The target is the ribosome-associated translation inhibitor RaiA from a Chitinophagaceae bacterium.

Target sequence: MMQINIQSPGIKLNQKLNGFVQEKVEKLFNYYSELISIDITLRVSNSETKENKICEIRLVIPGNDILASAQCKTFEEGVLSVVEIIKVRLKRKKSKIIGTRNDFSPKHLPN

Starting minibinder sequence: SRAEIRAEMEYLRVFYRILQAALRQVRLEIRQGIDVDENREIQRYLFRQMRETVQWYMALKALLQ

Every structure and outcome here is a computed prediction, not a laboratory measurement.

Could R13G, in the binder's first helix, cost it some of its predicted grip on the target?

Prediction: No, the grip stays about as before, and the starting design remains the running best. Neither Arg13 nor Gly13 keeps a steady contact with the target. The binder does shift, and its Arg17 loses a salt bridge to target Glu77, which suggests that this bridge is dispensable.

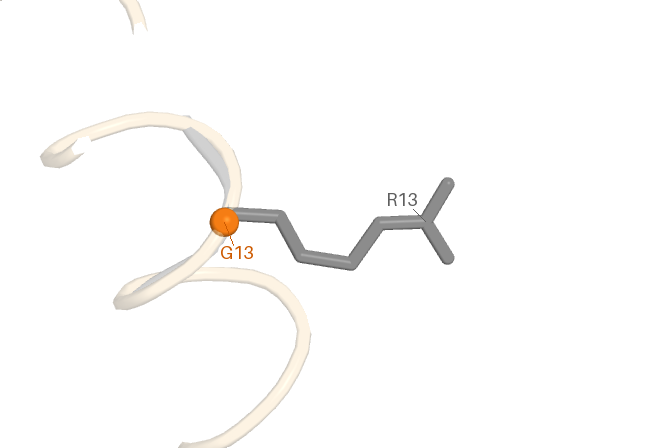
R13G, with the old binder laid onto the new pose, the old side chain gray and the new one orange; target residues, blue in close-ups, are too distant to appear. Here and below, any dashes link polar atoms that lie close in one sampled model; the text follows the consensus of the predictions, so the two can differ.

Tell me whether I42V, in the second helix, leaves predicted binding better or worse than that of the running best.

Prediction: Better, and this mutant becomes the running best. Ile42 rests against target Val88 and Arg89, whereas Val42 sits against Ile85 and Val88. Binder Ile18 also gains contact with target Glu77. Valine is branched and nonpolar like isoleucine but one carbon smaller, so it may fit this hydrophobic stretch of the target helix more comfortably.

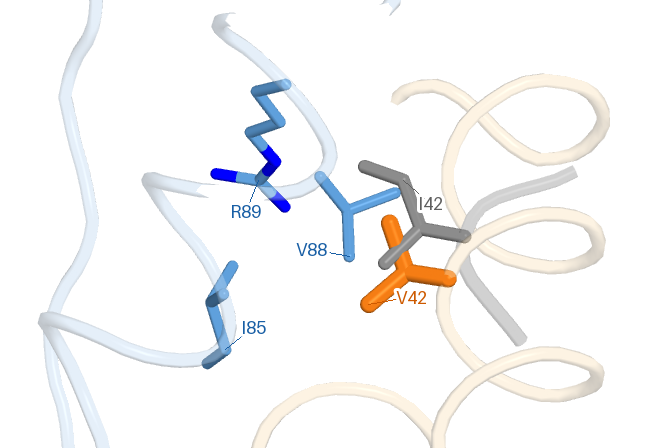
I42V beside target Ile85, Val88 and Arg89.

Does the Q55E mutant, altered in the second helix, represent an improvement in predicted binding?

Prediction: No; binding is neither better nor worse, and the mutation is not kept. Neither Gln55 nor Glu55 engages the target consistently, so the added negative charge probably has little to act on.

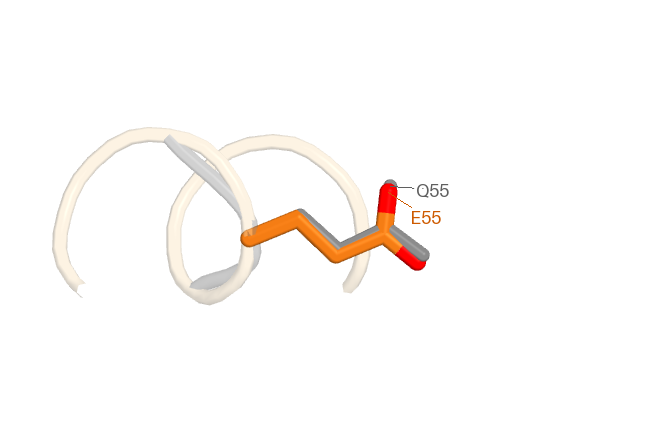
Q55E, with the old binder laid onto the new pose and no target residue near enough to draw.

Assess whether the E41D mutant, with a shorter acidic side chain in the second helix, is likely to gain or lose predicted affinity.

Prediction: Likely neither; affinity probably holds, and Glu41 stays. Both glutamate and aspartate lie against target Arg92 and form a salt bridge with it. The long, flexible arginine can presumably make up the difference in reach.

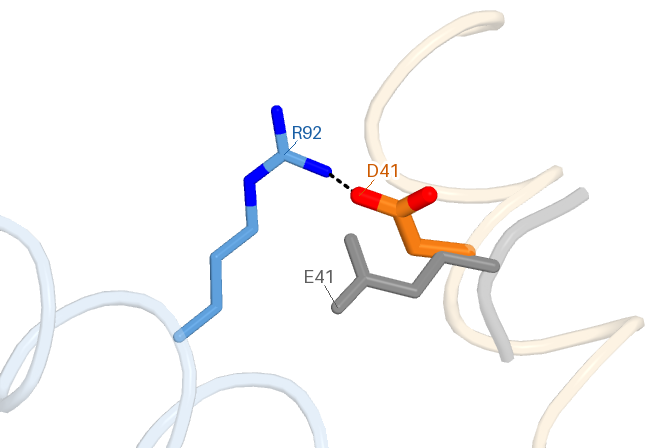
E41D beside target Arg92.

Could I18Y, in the first helix, cost the binder some of its modelled grip?

Prediction: Yes, the grip loosens greatly, so Ile18 stays. The isoleucine touches target Glu77 and Leu80 and has a backbone hydrogen bond to target Ser81. With tyrosine, the binder can no longer be placed reliably. Since the backbone already runs close to the target here, a large aromatic ring probably has too little room.

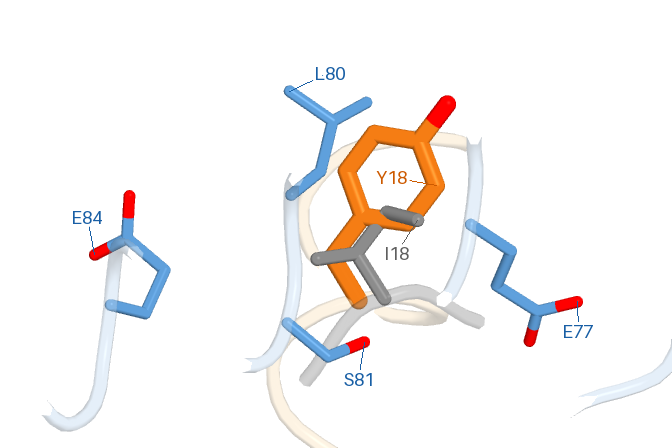
I18Y with target Glu77, Leu80, Ser81 and Glu84.

Tell me whether A22L, a turn further along the first helix, leaves predicted binding better or worse than that of the running best.

Prediction: Worse, and Ala22 is retained. Its methyl group nestles against target Ser81 and Ile85. The leucine mutant has no dependable bound arrangement, so its contacts cannot be read. A plausible inference is that the added bulk holds the helices apart, outweighing any benefit from extra hydrophobic surface.

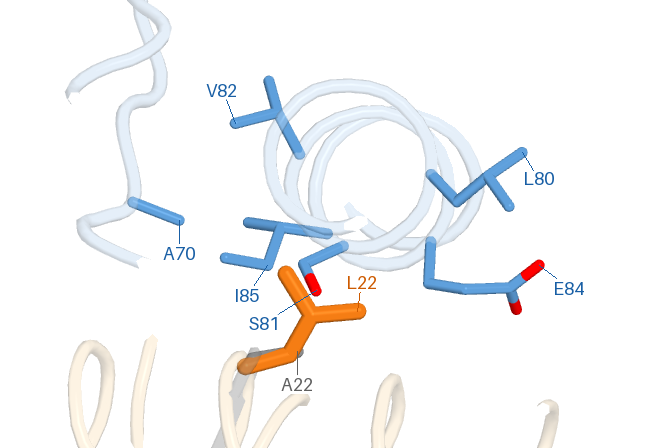
A22L laid onto the earlier design's pose, with target residues including Ser81, Val82, Glu84 and Ile85.

Does the Q25M mutant, changed in the first helix, represent an improvement in computed binding?

Prediction: No; binding is about level, and Gln25 stays. Glutamine contacts target Ser69 and Ala70 on a strand and Ile85 on the neighboring helix. Methionine keeps the strand contacts but loses Ile85, while binder Tyr45 gains a hydrogen bond to target Glu84. A flexible, unbranched side chain seems to serve here with or without an amide.

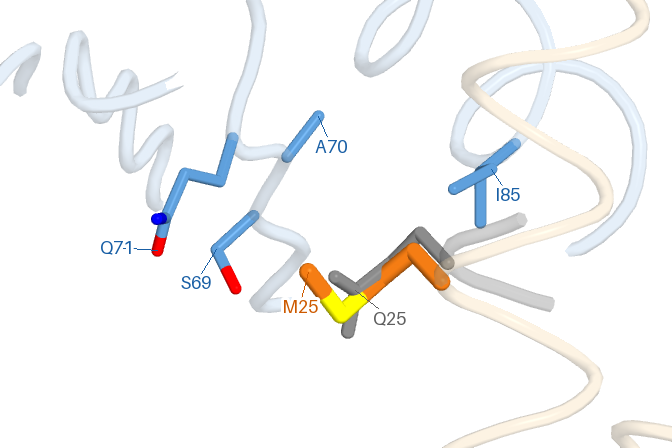
Q25M with target Ser69, Ala70, Gln71 and Ile85.

Assess whether V54R, in the second helix, is likely to raise or lower predicted affinity.

Prediction: Likely neither, and the running best is unchanged. Replacing a small nonpolar residue with a long charged one is a big chemical change, but neither Val54 nor Arg54 makes lasting contact with the target, which probably explains the indifference.

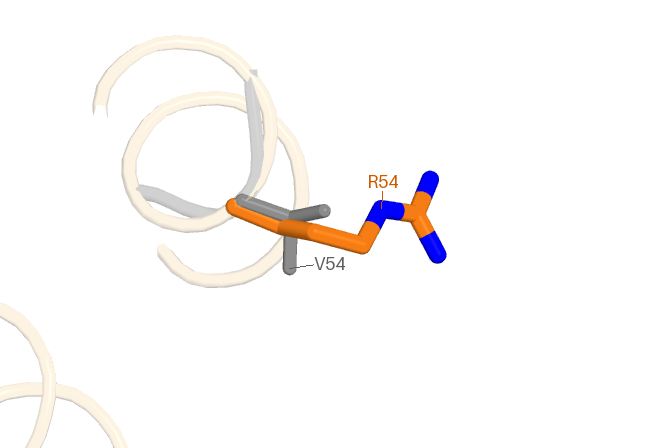
V54R, with the old binder superimposed on the new pose and no target residue within drawing range.

Could Q25H, in the first helix, weaken the binder's predicted hold on the target?

Prediction: Yes, the hold weakens, and the mutation is dropped. Gln25 lies across target Ser69, Ala70 and Ile85, but with histidine the binder's placement becomes uncertain. Because methionine is tolerated, the rigid ring is a likelier cause than the missing amide.

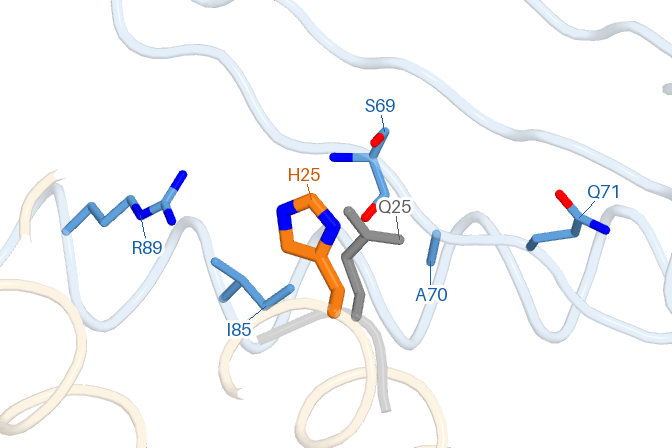
Q25H with target Ser69, Ala70, Gln71, Ile85 and Arg89.

Tell me whether V42F, in the second helix, leaves modelled binding better or worse than that of the running best.

Prediction: Far worse, so Val42 stays. Valine fits against target Ile85 and Val88, while the phenylalanine mutant settles into no trustworthy position. Hydrophobicity alone is apparently not enough: a site that prefers valine to isoleucine probably cannot house a benzyl group.

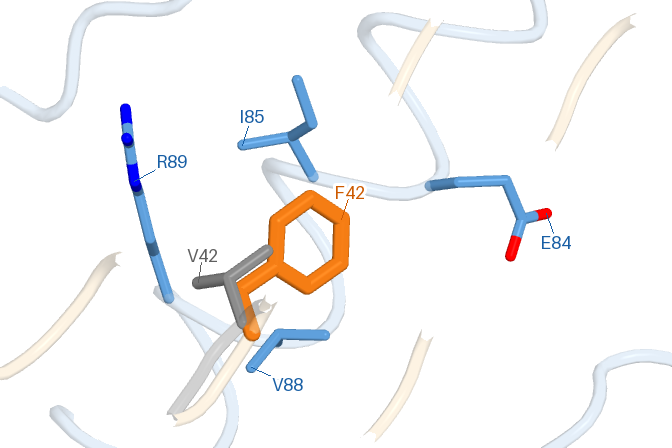
V42F laid onto the earlier design's pose, with target Glu84, Ile85, Val88 and Arg89.

Does the E38R mutant, a charge reversal in the second helix, represent an improvement in predicted binding?

Prediction: No, a large regression, and Glu38 is retained. The glutamate only grazes target Arg89 in the running best, yet arginine leaves the complex without a reliable geometry. So light a contact does not explain the loss by itself. Charges act at a distance, however, and a long positive side chain may be repelled by target Arg89 and Arg92.

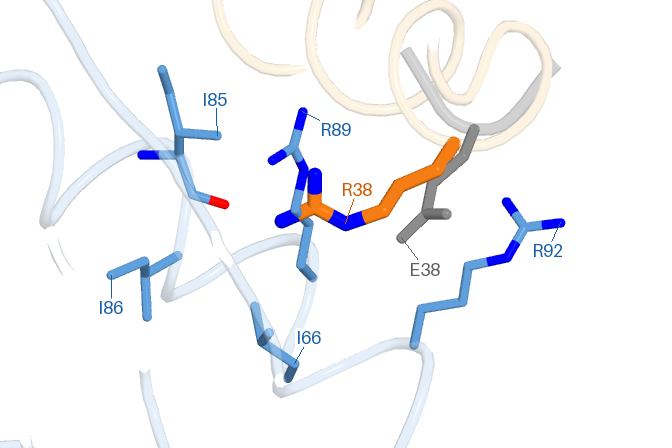
E38R laid onto the earlier design's pose, with target residues including Ile85, Arg89 and Arg92.

Assess whether the I18A mutant, altered in the first helix, is likely to gain or lose predicted affinity.

Prediction: Likely to gain a great deal, and I18A joins I42V in the running best. Ala18 keeps isoleucine's contacts with target Glu77 and Leu80 and the backbone hydrogen bond to Ser81, and now also nestles against that serine. The binder shifts: its Leu19 meets target Glu84, its Ala22 gains a backbone hydrogen bond to target Ser81, and its Glu41 reaches target Val88, although its Gln25 leaves target Ala70. Removing bulk seems to let both binder helices seat more closely.

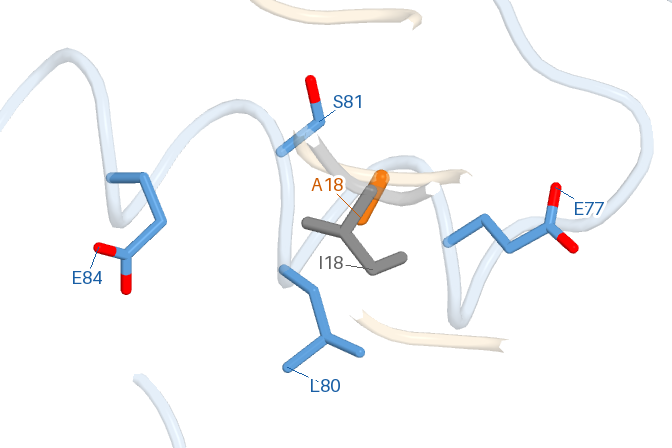
I18A with target Glu77, Leu80, Ser81 and Glu84.

Could Q25F, in the first helix, cost the binder some of its computed grip?

Prediction: Yes, the grip loosens, and Gln25 stays. In the running best, glutamine touches both target Ser69 and Ile85; phenylalanine keeps only Ile85. Taken with histidine and methionine, this suggests that a flexible chain follows the surface between the target's strand and helix better than a ring does.

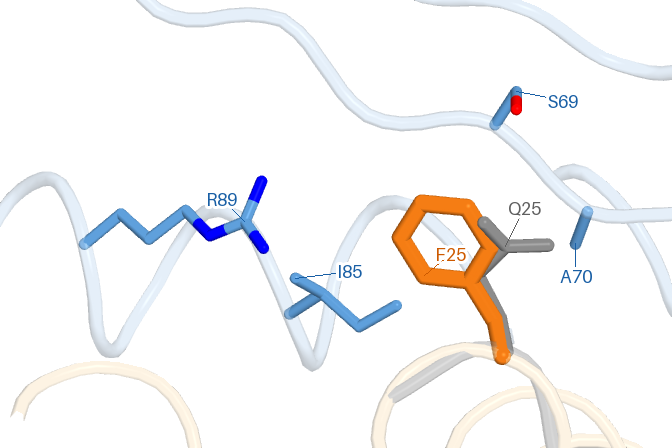
Q25F with target Ser69, Ala70, Ile85 and Arg89.

Tell me whether F15Y, in the first helix, leaves predicted binding better or worse than that of the running best.

Prediction: Neither; binding looks about equal, and Phe15 stays. Both rings lean on target Glu84, and tyrosine adds a hydrogen bond to it. That bond may merely repay the cost of taking the polar groups away from water.

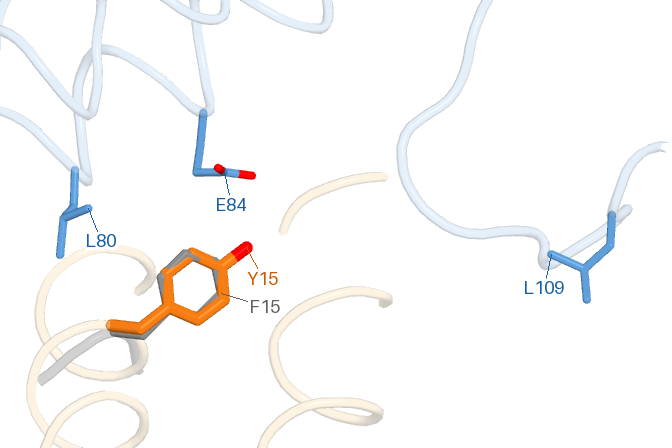
F15Y with target Leu80, Glu84 and Leu109.

Does the Y11F mutant, which removes a hydroxyl from the first helix, represent an improvement in modelled binding?

Prediction: No; binding is neither better nor worse, and Tyr11 is retained. Tyrosine brushes target Lys24, Leu80 and Asn111, while phenylalanine makes firmer contact with Leu80 alone. Trading faint contacts for this nonpolar one appears to be an even exchange.

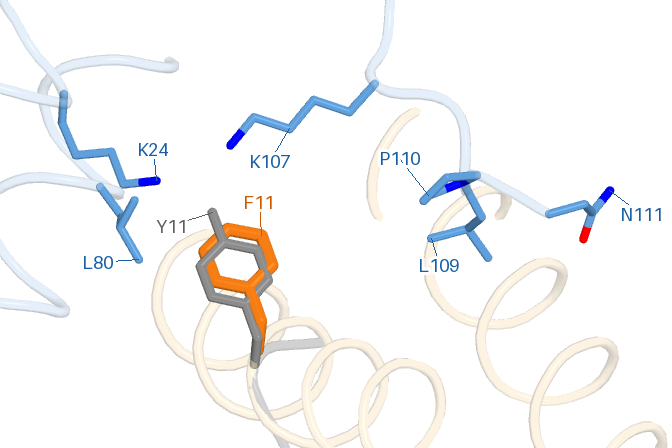
Y11F with target residues including Lys24, Leu80 and Asn111.

Assess whether E52H, in the second helix, is likely to raise or lower predicted affinity.

Prediction: Likely neither; affinity probably holds, and the mutation is not carried forward. Neither Glu52 nor His52 has a stable partner on the target. Like binder positions 54 and 55, this one seems to lie outside the working interface.

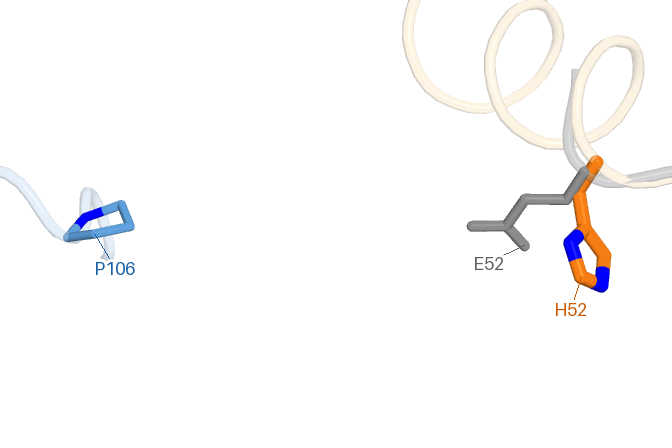
E52H with target Pro106.

Could V42S, in the second helix, cost the binder some of its predicted grip?

Prediction: Yes, the grip loosens sharply, so Val42 stays. Valine presses against target Ile85 and Val88, whereas serine only skims Val88. Binder Glu38 also loses its packing and salt bridge with target Arg89, and binder Glu41 parts from target Val88. Serine is probably too small and polar to cover this patch and keep its neighbors in place.

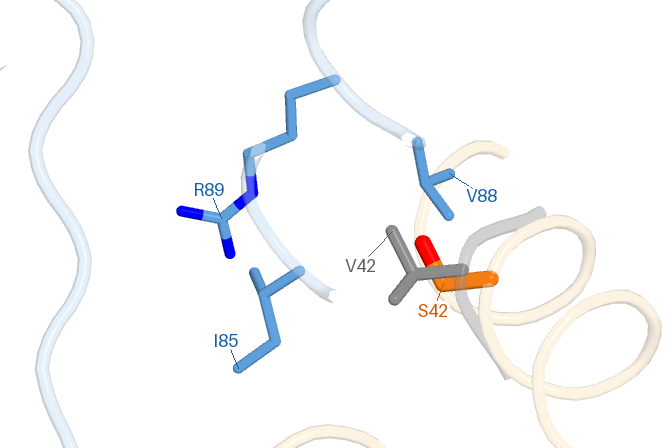
V42S with target Ile85, Val88 and Arg89.

Tell me whether E38F, in the second helix, leaves computed binding better or worse than that of the running best.

Prediction: Worse, and Glu38 is retained. The glutamate now lies against target Arg89 and Arg92, forming a salt bridge with Arg89. Phenylalanine touches both arginines and target Val88 but cannot form that bridge. Binder Asp35 gains a salt bridge to target Arg92, while binder Glu41 loses its own, along with its contact with target Val88, and binder Val42 loses target Ile85. The ring's packing apparently fails to offset the lost charge pairing and the disturbed neighbors.

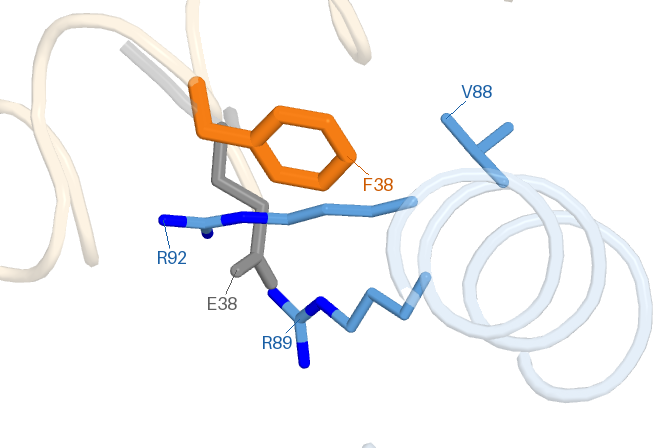
E38F with target Val88, Arg89 and Arg92.

The best design overall is I18A/I42V, which has a confidently modelled interface and is predicted to bind far better than the start.

Final sequence: SRAEIRAEMEYLRVFYRALQAALRQVRLEIRQGIDVDENREVQRYLFRQMRETVQWYMALKALLQ

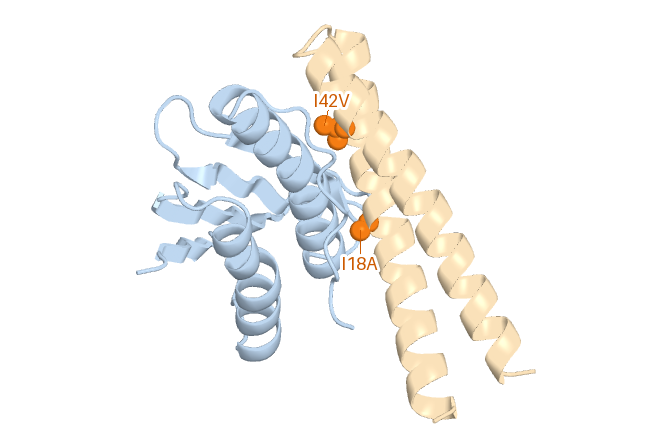
The whole final complex, with the target pale blue, the binder pale orange and the I18A/I42V side chains as orange spheres.

The predictions favor a binder whose two helices sit close against the target helix running through Glu77 to Arg92. Binder positions 18 and 22 do best with alanine, which appears to let the backbone approach target Ser81. Position 42 needs a compact hydrophobic side chain against target Ile85 and Val88: valine outperforms isoleucine, while phenylalanine and serine fare far worse. Position 25 suits a flexible chain, such as glutamine or methionine, that reaches target Ser69.

Around this core, the favored design pairs opposite charges. Binder Glu29 and Glu38 meet target Arg89, an acid at binder position 41 meets target Arg92, and binder Arg17 and Arg24 meet target Glu77 and Glu51, respectively. Binder Phe15, Leu19 and Tyr45 gather around target Glu84, though several of these surrounding contacts are not tested individually. The mutations tried at binder positions 11, 13, 15, 52, 54 and 55 make little predicted difference. The predictions argue against bulk at 18, 22 and 42, a small polar residue at 42, rings at 25, and a positive or aromatic replacement for the acid at 38.